The target is the cold shock-like protein CspD: MATGIVKWFNNAKGYGFVTPDDGDQDVFVHFSAIEMDGYRTLKEGQRVEFEVEQGPKGLHAQNLHAATPAM

The starting binder was an antibody Fv with these heavy and light variable domains: VH: QVQLVQSGAEVKKPGASVKVSCKASGYTFTYDRMHWVRQAPGQGLEWMGRIVVDVSKIKYAPRLQDRVTMTRDTSTSTVYMELSSLRSEDTAVYYCARLGTDRDYQDYWGQGTTVTVSS VL: DVVMTQSPLSLPVTLGQPASISCKSSQSLLDSMGINRLNWFQQRPGQSPRRLIYEASNRASGVPDRFSGSGSGTDFTLKISRVEAEDVGVYYCMQNIEAPYTFGQGTRLEIK

Predicted complex (target, then binder):
């Protein structure tokens, strides 16, 4: 289980990137990895929890959901 | 317009400390990492470490970890690098840099801060 | 630490001619996803460094197509197809497969 902050998310294309709290590679997020009912979207600066999977072009998020703001 | 503006040049004696600031503007400072890289006169680049800004999680270069401290102040969009127990070999230009990753390889560098350590 | 070794350290080149810089690492830079964690930076006189190449062969935004990177594992090359006056400076390879990230010694490119 990893945590991070949404760097950007493109609602029209359905993907974006997260800056992980611990790590030097950004994590790709496809809308299908977002765990929520209804319209699956993310906002810049939203804190998230997710599982990291290795994909063909880098790290991908799975089971992504909202997290408590980091303090 | 993304800018990283560093504090001015410093002259220090051996054994002192120096704290260099790097103020970010033109992007959301807390969404990314900030790196510090130094360059001694006539020599190459040395990575000093980086901070994940939002959570203040740091990796230090092991060679410097006993003497370097990185901090940030989110209210002023500023990161700091403090180097203690200065030696003459710490004379260098110190850069802060926002280095891109993966599908966002847009880098931004500060102008550099010259630190001179002399007796 | 991963040691990065560049050659040559000094590279005088005639304007308009090609240039080639070698970088060798003490261990493989190929990560578990098959990505080479090797970057090339340019530092023009009096300026901050500028990334030219990431992931061994990808040009950074705004970098002219006369710059190209190649190689894999431990052996990498930066090529400039036709050197221009603005290319004068020092070129560094850098690995970011593991901390501490390390640079080569630099290659000083000069117009002869």
């Amino acid at each position: 289980m990893a945590t991070g902050i949404v760097k950007w998310f493109n609602n029209a294309k359905g993907y974006g990137f997260v800056t992980p709290d611990d790590g030097d590679q950004d994590v790709f997020v496809h809308f299908s990895a977002i765990e929520m009912d209804g319209y699956r979207t993310l906002k810049e600066g939203q804190r998230v929890e997710f599982e990291v999977e290795q994909g063909p072009k880098g790290l991908h998020a799975q089971n992504l959901h909202a997290a408590t703001p980091a303090m | 317009q993304v800018q990283l503006v560093q504090s001015g040049a410093e002259v220090k004696k051996p054994g002192a400390s120096v704290k260099v600031s790097c103020k970010a503007s033109g992007y959301t400072f807390t969404y990314d990492r900030m790196h510090w890289v130094r360059q001694a006169p006539g020599q190459g680049l040395e990575w000093m470490g980086r901070i994940v800004v939002d959570v203040s999680k740091i990796k230090y270069a092991p060679r410097l970890q006993d003497r370097v401290t990185m901090t940030r102040d989110t209210s002023t969009s500023t990161v700091y690098m403090e180097l203690s127990s200065l030696r003459s070999e710490d004379t260098a230009v110190y850069y802060c840099a926002r280095l891109g990753t993966d599908r966002d390889y847009q880098d931004y560098w500060g102008q550099g801060t010259t630190v001179t350590v002399s007796s | 630490d991963v040691v990065m070794t560049q050659s040559p350290l000094s590279l005088p080149v005639t304007l308009g001619q090609p240039a080639s810089i070698s970088c060798k690492s003490s261990q493989s830079l190929l990560d578990s996803m098959g990505i080479n964690r090797l970057n090339w930076f340019q530092q023009r006189p009096g300026q901050s460094p500028r990334r030219l190449i990431y992931e061994a062969s990808n040009r950074a935004s705004g970098v002219p197509d006369r710059f190209s990177g190649s190689g894999s594992g431990t052996d990498f090359t930066l090529k400039i197809s036709r050197v221009e006056a603005e290319d004068v400076g020092v070129y560094y390879c850098m690995q970011n497969i593991e901390a501490p990230y390390t640079f080569g010694q630099g290659t000083r490119l000069e117009i002869k």

Residues are numbered sequentially along each chain, not by an antibody scheme. Binder residues are marked heavy or light, and all others belong to CspD.

The site spanned several β-strands and their loops, including an acidic stretch from Asp21 to Asp26. In the starting design, heavy Arg33 formed a salt bridge with Asp26, while heavy Arg50 and heavy Lys59 paired with Asp24. Heavy-chain aspartates met the basic Lys7 and Arg47, heavy CDR3 reached Phe17, and light CDR1 lay against Gln54 and Gly58.

All structures and outcomes described here were predicted computationally and have not been tested by experiment. Each mutant was built from, and compared with, the best design so far, called the reference.

## Light D31Y

Light D31Y was a predicted loss for binding. The original aspartate, in CDR1, had no stable contact with CspD, and the mutant could not be placed reliably on the target. The contacts therefore left the loss unexplained.

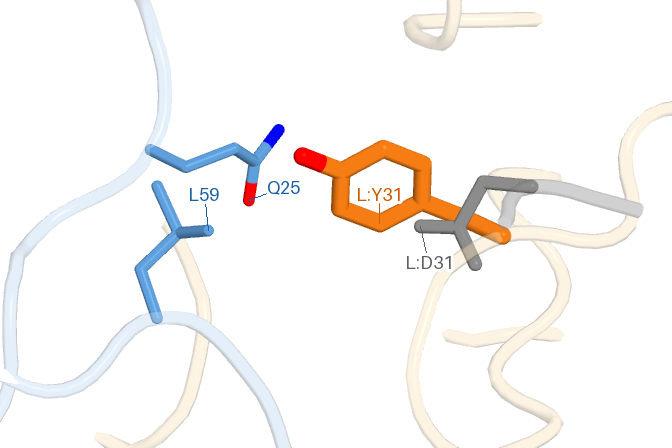
Light D31Y is overlaid on the reference pose, with the old side chain in gray, the new one in orange, and target Gln25 and Leu59 in blue. These views use one predicted model apiece and draw its polar contacts as dashes; the text goes by what most predictions agree on, which may be fewer bonds.

## Heavy K57H

With heavy K57H, the modelled hold on the target loosened. The CDR2 lysine had rested against Asp22, whereas the mutant had no well-defined binding position. Histidine is shorter and mostly uncharged at neutral pH, which probably made it a poorer partner for the acidic loop.

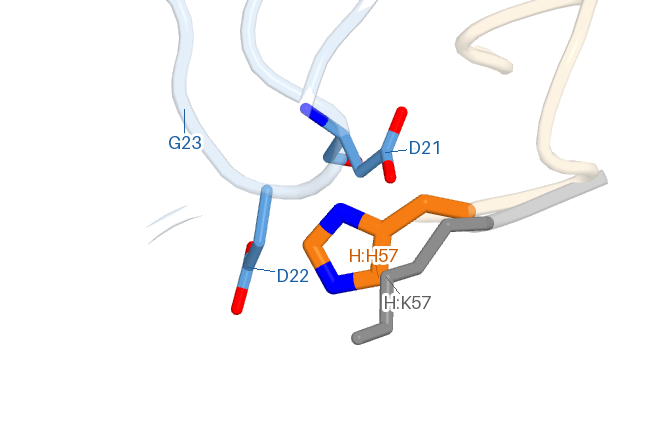
Heavy K57H is overlaid on the reference pose beside target Asp21, Asp22 and Gly23.

## Light R37Q

The light R37Q mutant performed worse than the reference in the prediction. The CDR1 arginine had only grazed Gln25, yet with glutamine no dependable complex emerged. Removing a positive charge near an acidic surface may have mattered more than that faint contact suggested.

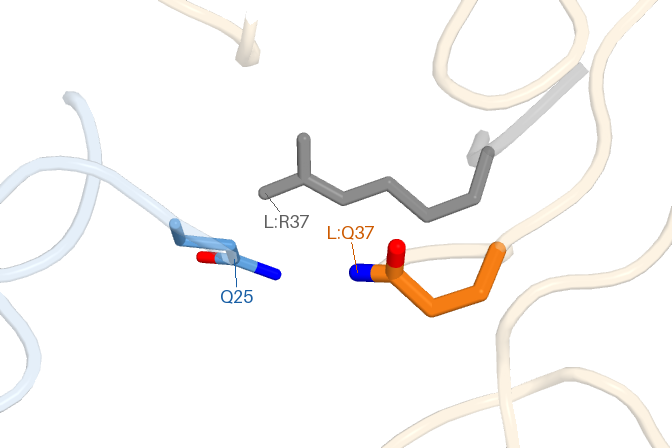
Light R37Q is shown with target Gln25.

## Heavy T28N

Heavy T28N appeared to enhance predicted affinity greatly. The CDR1 threonine had made no lasting contact, while asparagine just reached Glu44. Elsewhere, heavy Arg33 gained packing against Thr19, heavy Asp54 against Ile5, and heavy Arg103 against Phe28, although heavy Tyr31 lost its hydrogen bond to the Gly45 backbone.

The asparagine's own contact seemed too slight for so large a gain, which may instead have reflected a better seating of the whole interface. This mutant became the reference.

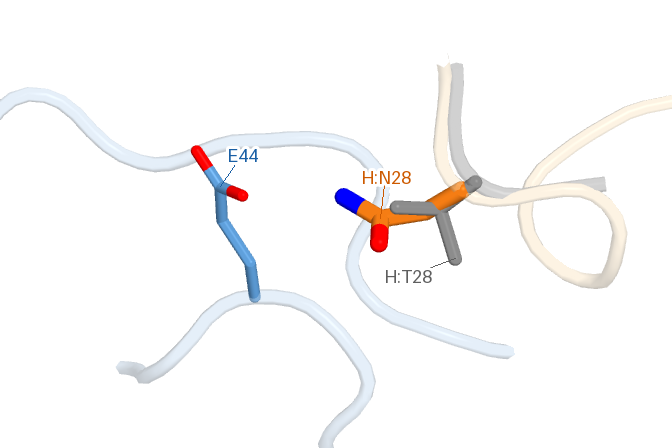
Heavy T28N is shown with target Glu44.

## Heavy K57H on the T28N background

On this background, heavy K57H was again a computed loss for binding. The lysine now both packed against Asp22 and formed a salt bridge with it. Histidine kept only the packing, and heavy Tyr31 also lost its hydrogen bond to the Glu44 backbone. Both tests of this change were consistent with a preference for positive charge opposite Asp22.

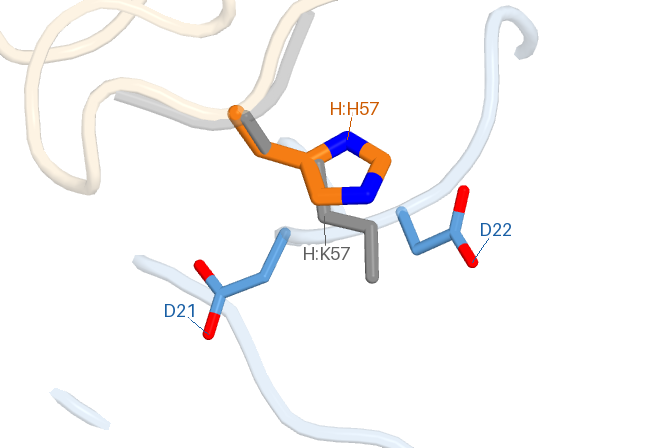
Heavy K57H is shown beside target Asp21 and Asp22.

## Light R37L

With light R37L, the binder's predicted grip weakened. Leucine gave up the arginine's glancing contact with Gln25. The salt bridge to Lys7 passed from heavy Asp104 to heavy Asp102, heavy Arg103 left Lys57, and light Met33 gained packing against Pro56. Since a polar and a hydrophobic replacement had both fared worse, the arginine's charge or reach was probably what counted.

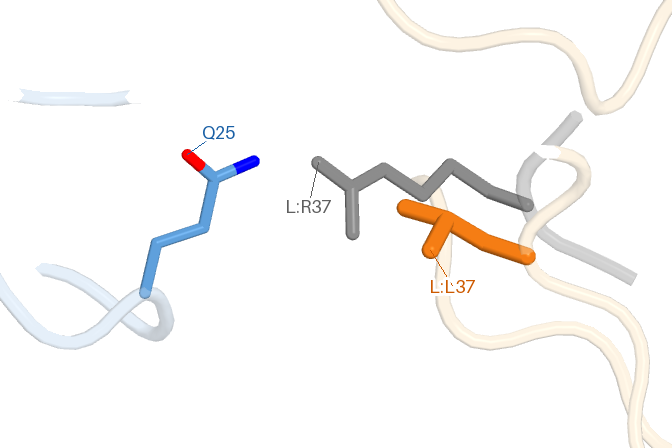
Light R37L is shown with target Gln25.

## Light S32Y

The light S32Y mutant was predicted to bind less well than the reference. The CDR1 serine had formed a hydrogen bond with Gln54. Tyrosine packed against that residue instead, and heavy Arg103 lost its contact with Lys57. This mutant alone could not distinguish the cost of a missing hydrogen bond from that of a bulky ring.

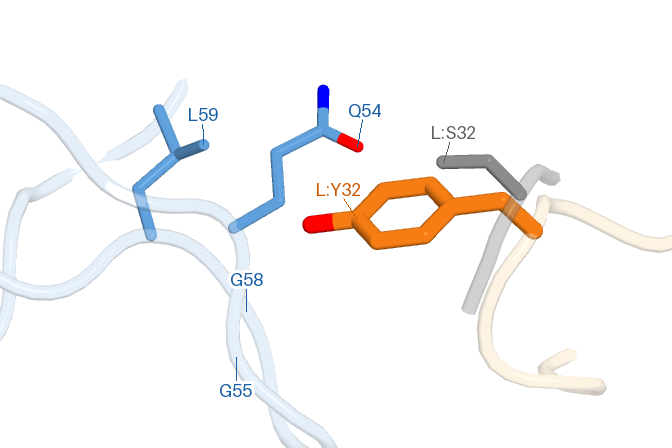
Light S32Y is shown among target Gln54, Gly55, Gly58 and Leu59.

## Heavy V55E

Heavy V55E seemed to diminish computed affinity sharply. The CDR2 valine had sat against Asp21, and the mutant could not be positioned with confidence. Repulsion between two carboxylates was a plausible cause, but glutamate is also longer than valine, so charge and shape had changed together.

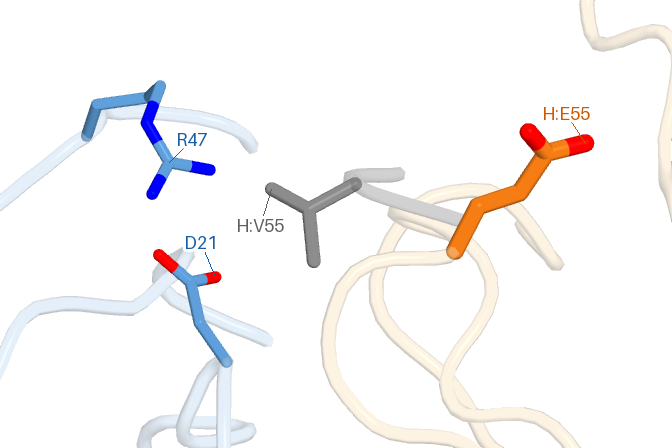
Heavy V55E is overlaid on the reference pose near target Asp21 and Arg47.

## Heavy V55L

Heavy V55L was a large predicted loss for binding. Again, replacing the valine that touched Asp21 left no reliable model of the complex. Leucine carries no charge, so repulsion could not account for both results. The simpler inference was that this position suited a compact, β-branched side chain and had little room for a longer one.

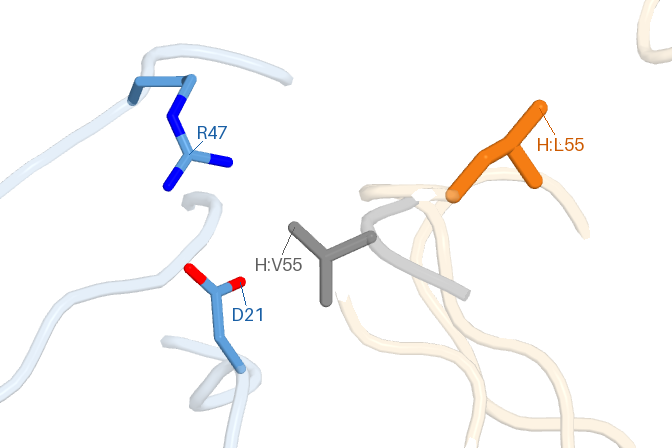
Heavy V55L is shown near target Asp21 and Arg47.

## Light M33F

With light M33F, the modelled hold was essentially unchanged. The CDR1 methionine had touched Gly58, whereas phenylalanine spread across Gln54, Gly55, Gly58 and Leu59. Meanwhile, heavy Arg103 lost its packing against Phe28. Broader local contact brought no net advantage, and the methionine was retained.

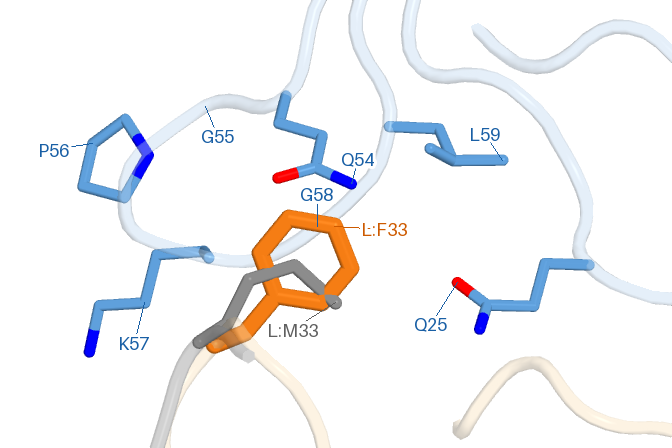
Light M33F is shown with target Gln25 and the segment from Gln54 to Leu59.

## Heavy R33S

In the prediction, the heavy R33S mutant performed far worse than the reference. This CDR1 arginine had lain against Thr19 and Asp24, donated a hydrogen bond to the Gly23 backbone, and formed a salt bridge with Asp26. With serine, no convincing bound arrangement was found. A short, neutral side chain could hardly reproduce those interactions, suggesting that the arginine anchored the binder on the acidic loop.

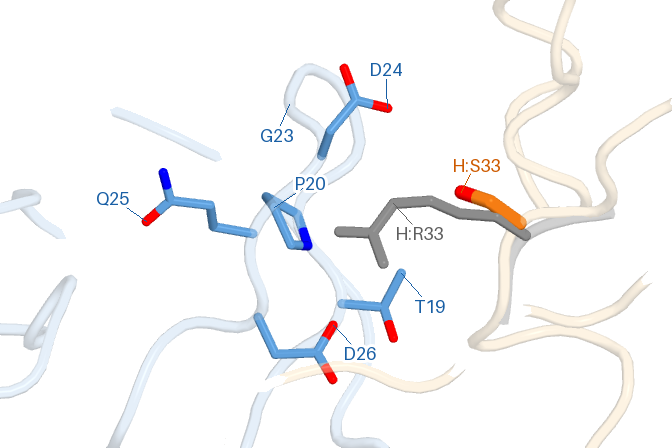
Heavy R33S is overlaid on the reference pose with target Thr19, Pro20 and Gly23 to Asp26.

## Heavy R50Q

Heavy R50Q appeared to reduce predicted affinity. The CDR2 arginine's salt bridge with Asp24 gave way to marginal contacts with Gly23 and Asp24. Heavy Asp104 lost its salt bridge to Lys7, and heavy Asp102 came near the like-charged Asp26. New packing of heavy Asp102 against Phe17 and a hydrogen bond from light Arg37 to Gln25 apparently did not make up for the poorer charge pairing.

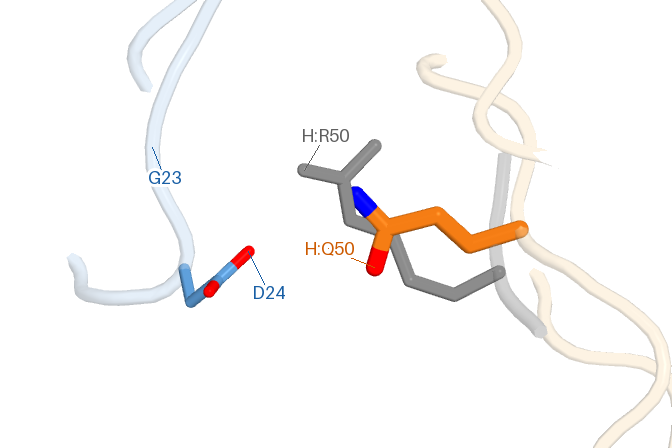
Heavy R50Q is shown beside target Gly23 and Asp24.

## Heavy Y31T

Heavy Y31T was a predicted gain for binding. The CDR1 tyrosine had packed against Ile5, Glu44 and Gly45 and formed a hydrogen bond to the Glu44 backbone. Threonine packed against Lys7 and Glu44, and the position kept its backbone hydrogen bond to Thr19.

Heavy Asn28 now settled against Glu44 and made a backbone hydrogen bond to it, perhaps because removing the ring made room. Light Arg37 also gained a hydrogen bond to Gln25, while heavy Val52 lost its packing against Asp21. This mutant, which also carried heavy T28N, became the reference.

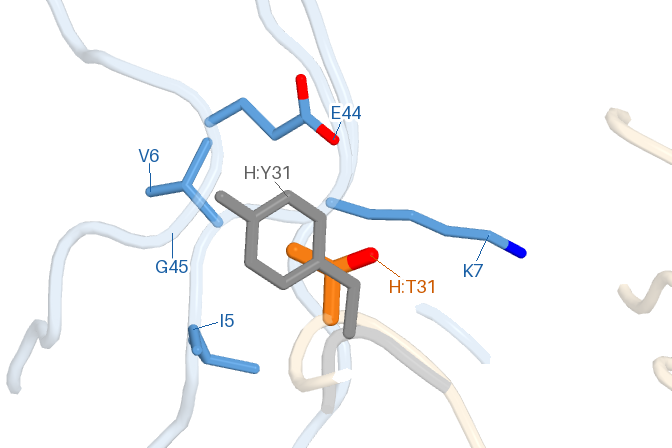
Heavy Y31T is shown among target Ile5, Val6, Lys7, Glu44 and Gly45.

## Light S32G

With light S32G, the computed hold stayed about the same. Glycine lost the serine's hydrogen bond and merely brushed Gln54. The backbone hydrogen bond from heavy Asn28 to Glu44 also disappeared, as did the packing of heavy Thr31 there. The serine's bond thus seemed dispensable, making bulk the likelier problem with the earlier tyrosine. The change was not kept.

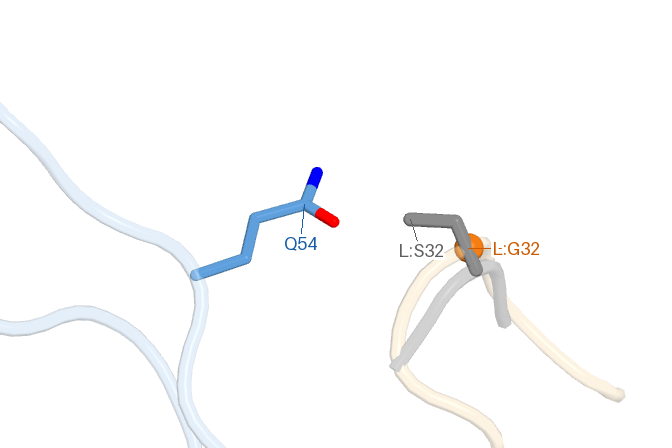
Light S32G is shown with target Gln54.

## Heavy R103P

The heavy R103P mutant was predicted to perform on par with the reference. The CDR3 arginine had packed against Phe17, Phe28 and Lys57 and formed a hydrogen bond to the Leu59 backbone. Proline lay against Trp8 instead. Light Arg37 gained packing against Gln25, heavy Arg33 approached the like-charged Lys7, and the same Glu44 contacts were lost as with light S32G.

Proline often packs well on aromatic rings, which may have offset the losses, although the contacts did not establish this. The reference stood.

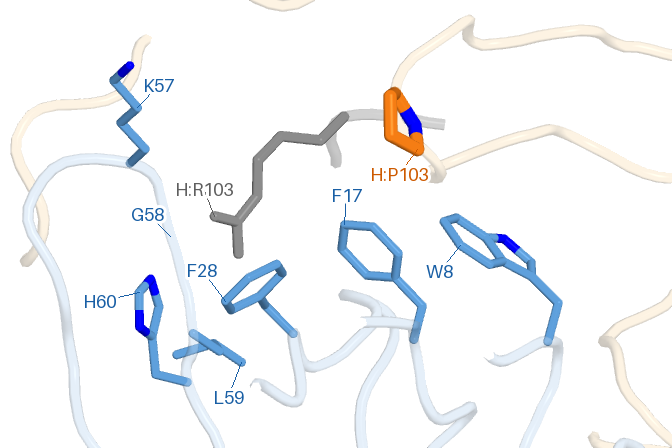
Heavy R103P is shown with target Trp8, Phe17, Phe28 and Lys57 to His60.

## The resulting design

The best design combined heavy T28N + Y31T. It was predicted to bind far better than the starting Fv, and its interface was modelled with confidence.

Its sequence was: VH: QVQLVQSGAEVKKPGASVKVSCKASGYNFTTDRMHWVRQAPGQGLEWMGRIVVDVSKIKYAPRLQDRVTMTRDTSTSTVYMELSSLRSEDTAVYYCARLGTDRDYQDYWGQGTTVTVSS VL: DVVMTQSPLSLPVTLGQPASISCKSSQSLLDSMGINRLNWFQQRPGQSPRRLIYEASNRASGVPDRFSGSGSGTDFTLKISRVEAEDVGVYYCMQNIEAPYTFGQGTRLEIK

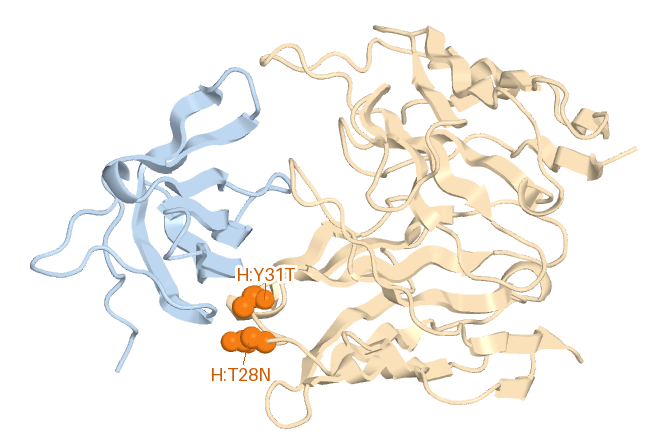
The whole complex is shown with CspD in pale blue, the binder in pale orange, and the side chains changed by heavy T28N + Y31T as orange spheres.

The predictions favored a binder that met the acidic loop of CspD with long, positive side chains: heavy Arg33 at Asp24 and Asp26, heavy Arg50 at Asp24, and heavy Lys57 at Asp22, with light Arg37 nearby at Gln25. Heavy Lys59 and light Tyr101 also engaged Asp24, while heavy Asp32 and heavy Asp54 paired with Lys7 and Arg47, though these four positions were not varied.

Beside this charged core, the predictions favored compact side chains: valine at heavy 55 against Asp21, and the polar asparagine and threonine at heavy 28 and 31 near Glu44. Phenylalanine at light 33, glycine at light 32 and proline at heavy 103 were each tolerated without benefit. The changes to avoid, by these predictions, were removing positive charge around the acidic loop, lengthening the side chain at heavy 55, and placing a bulky tyrosine at light 31 or 32.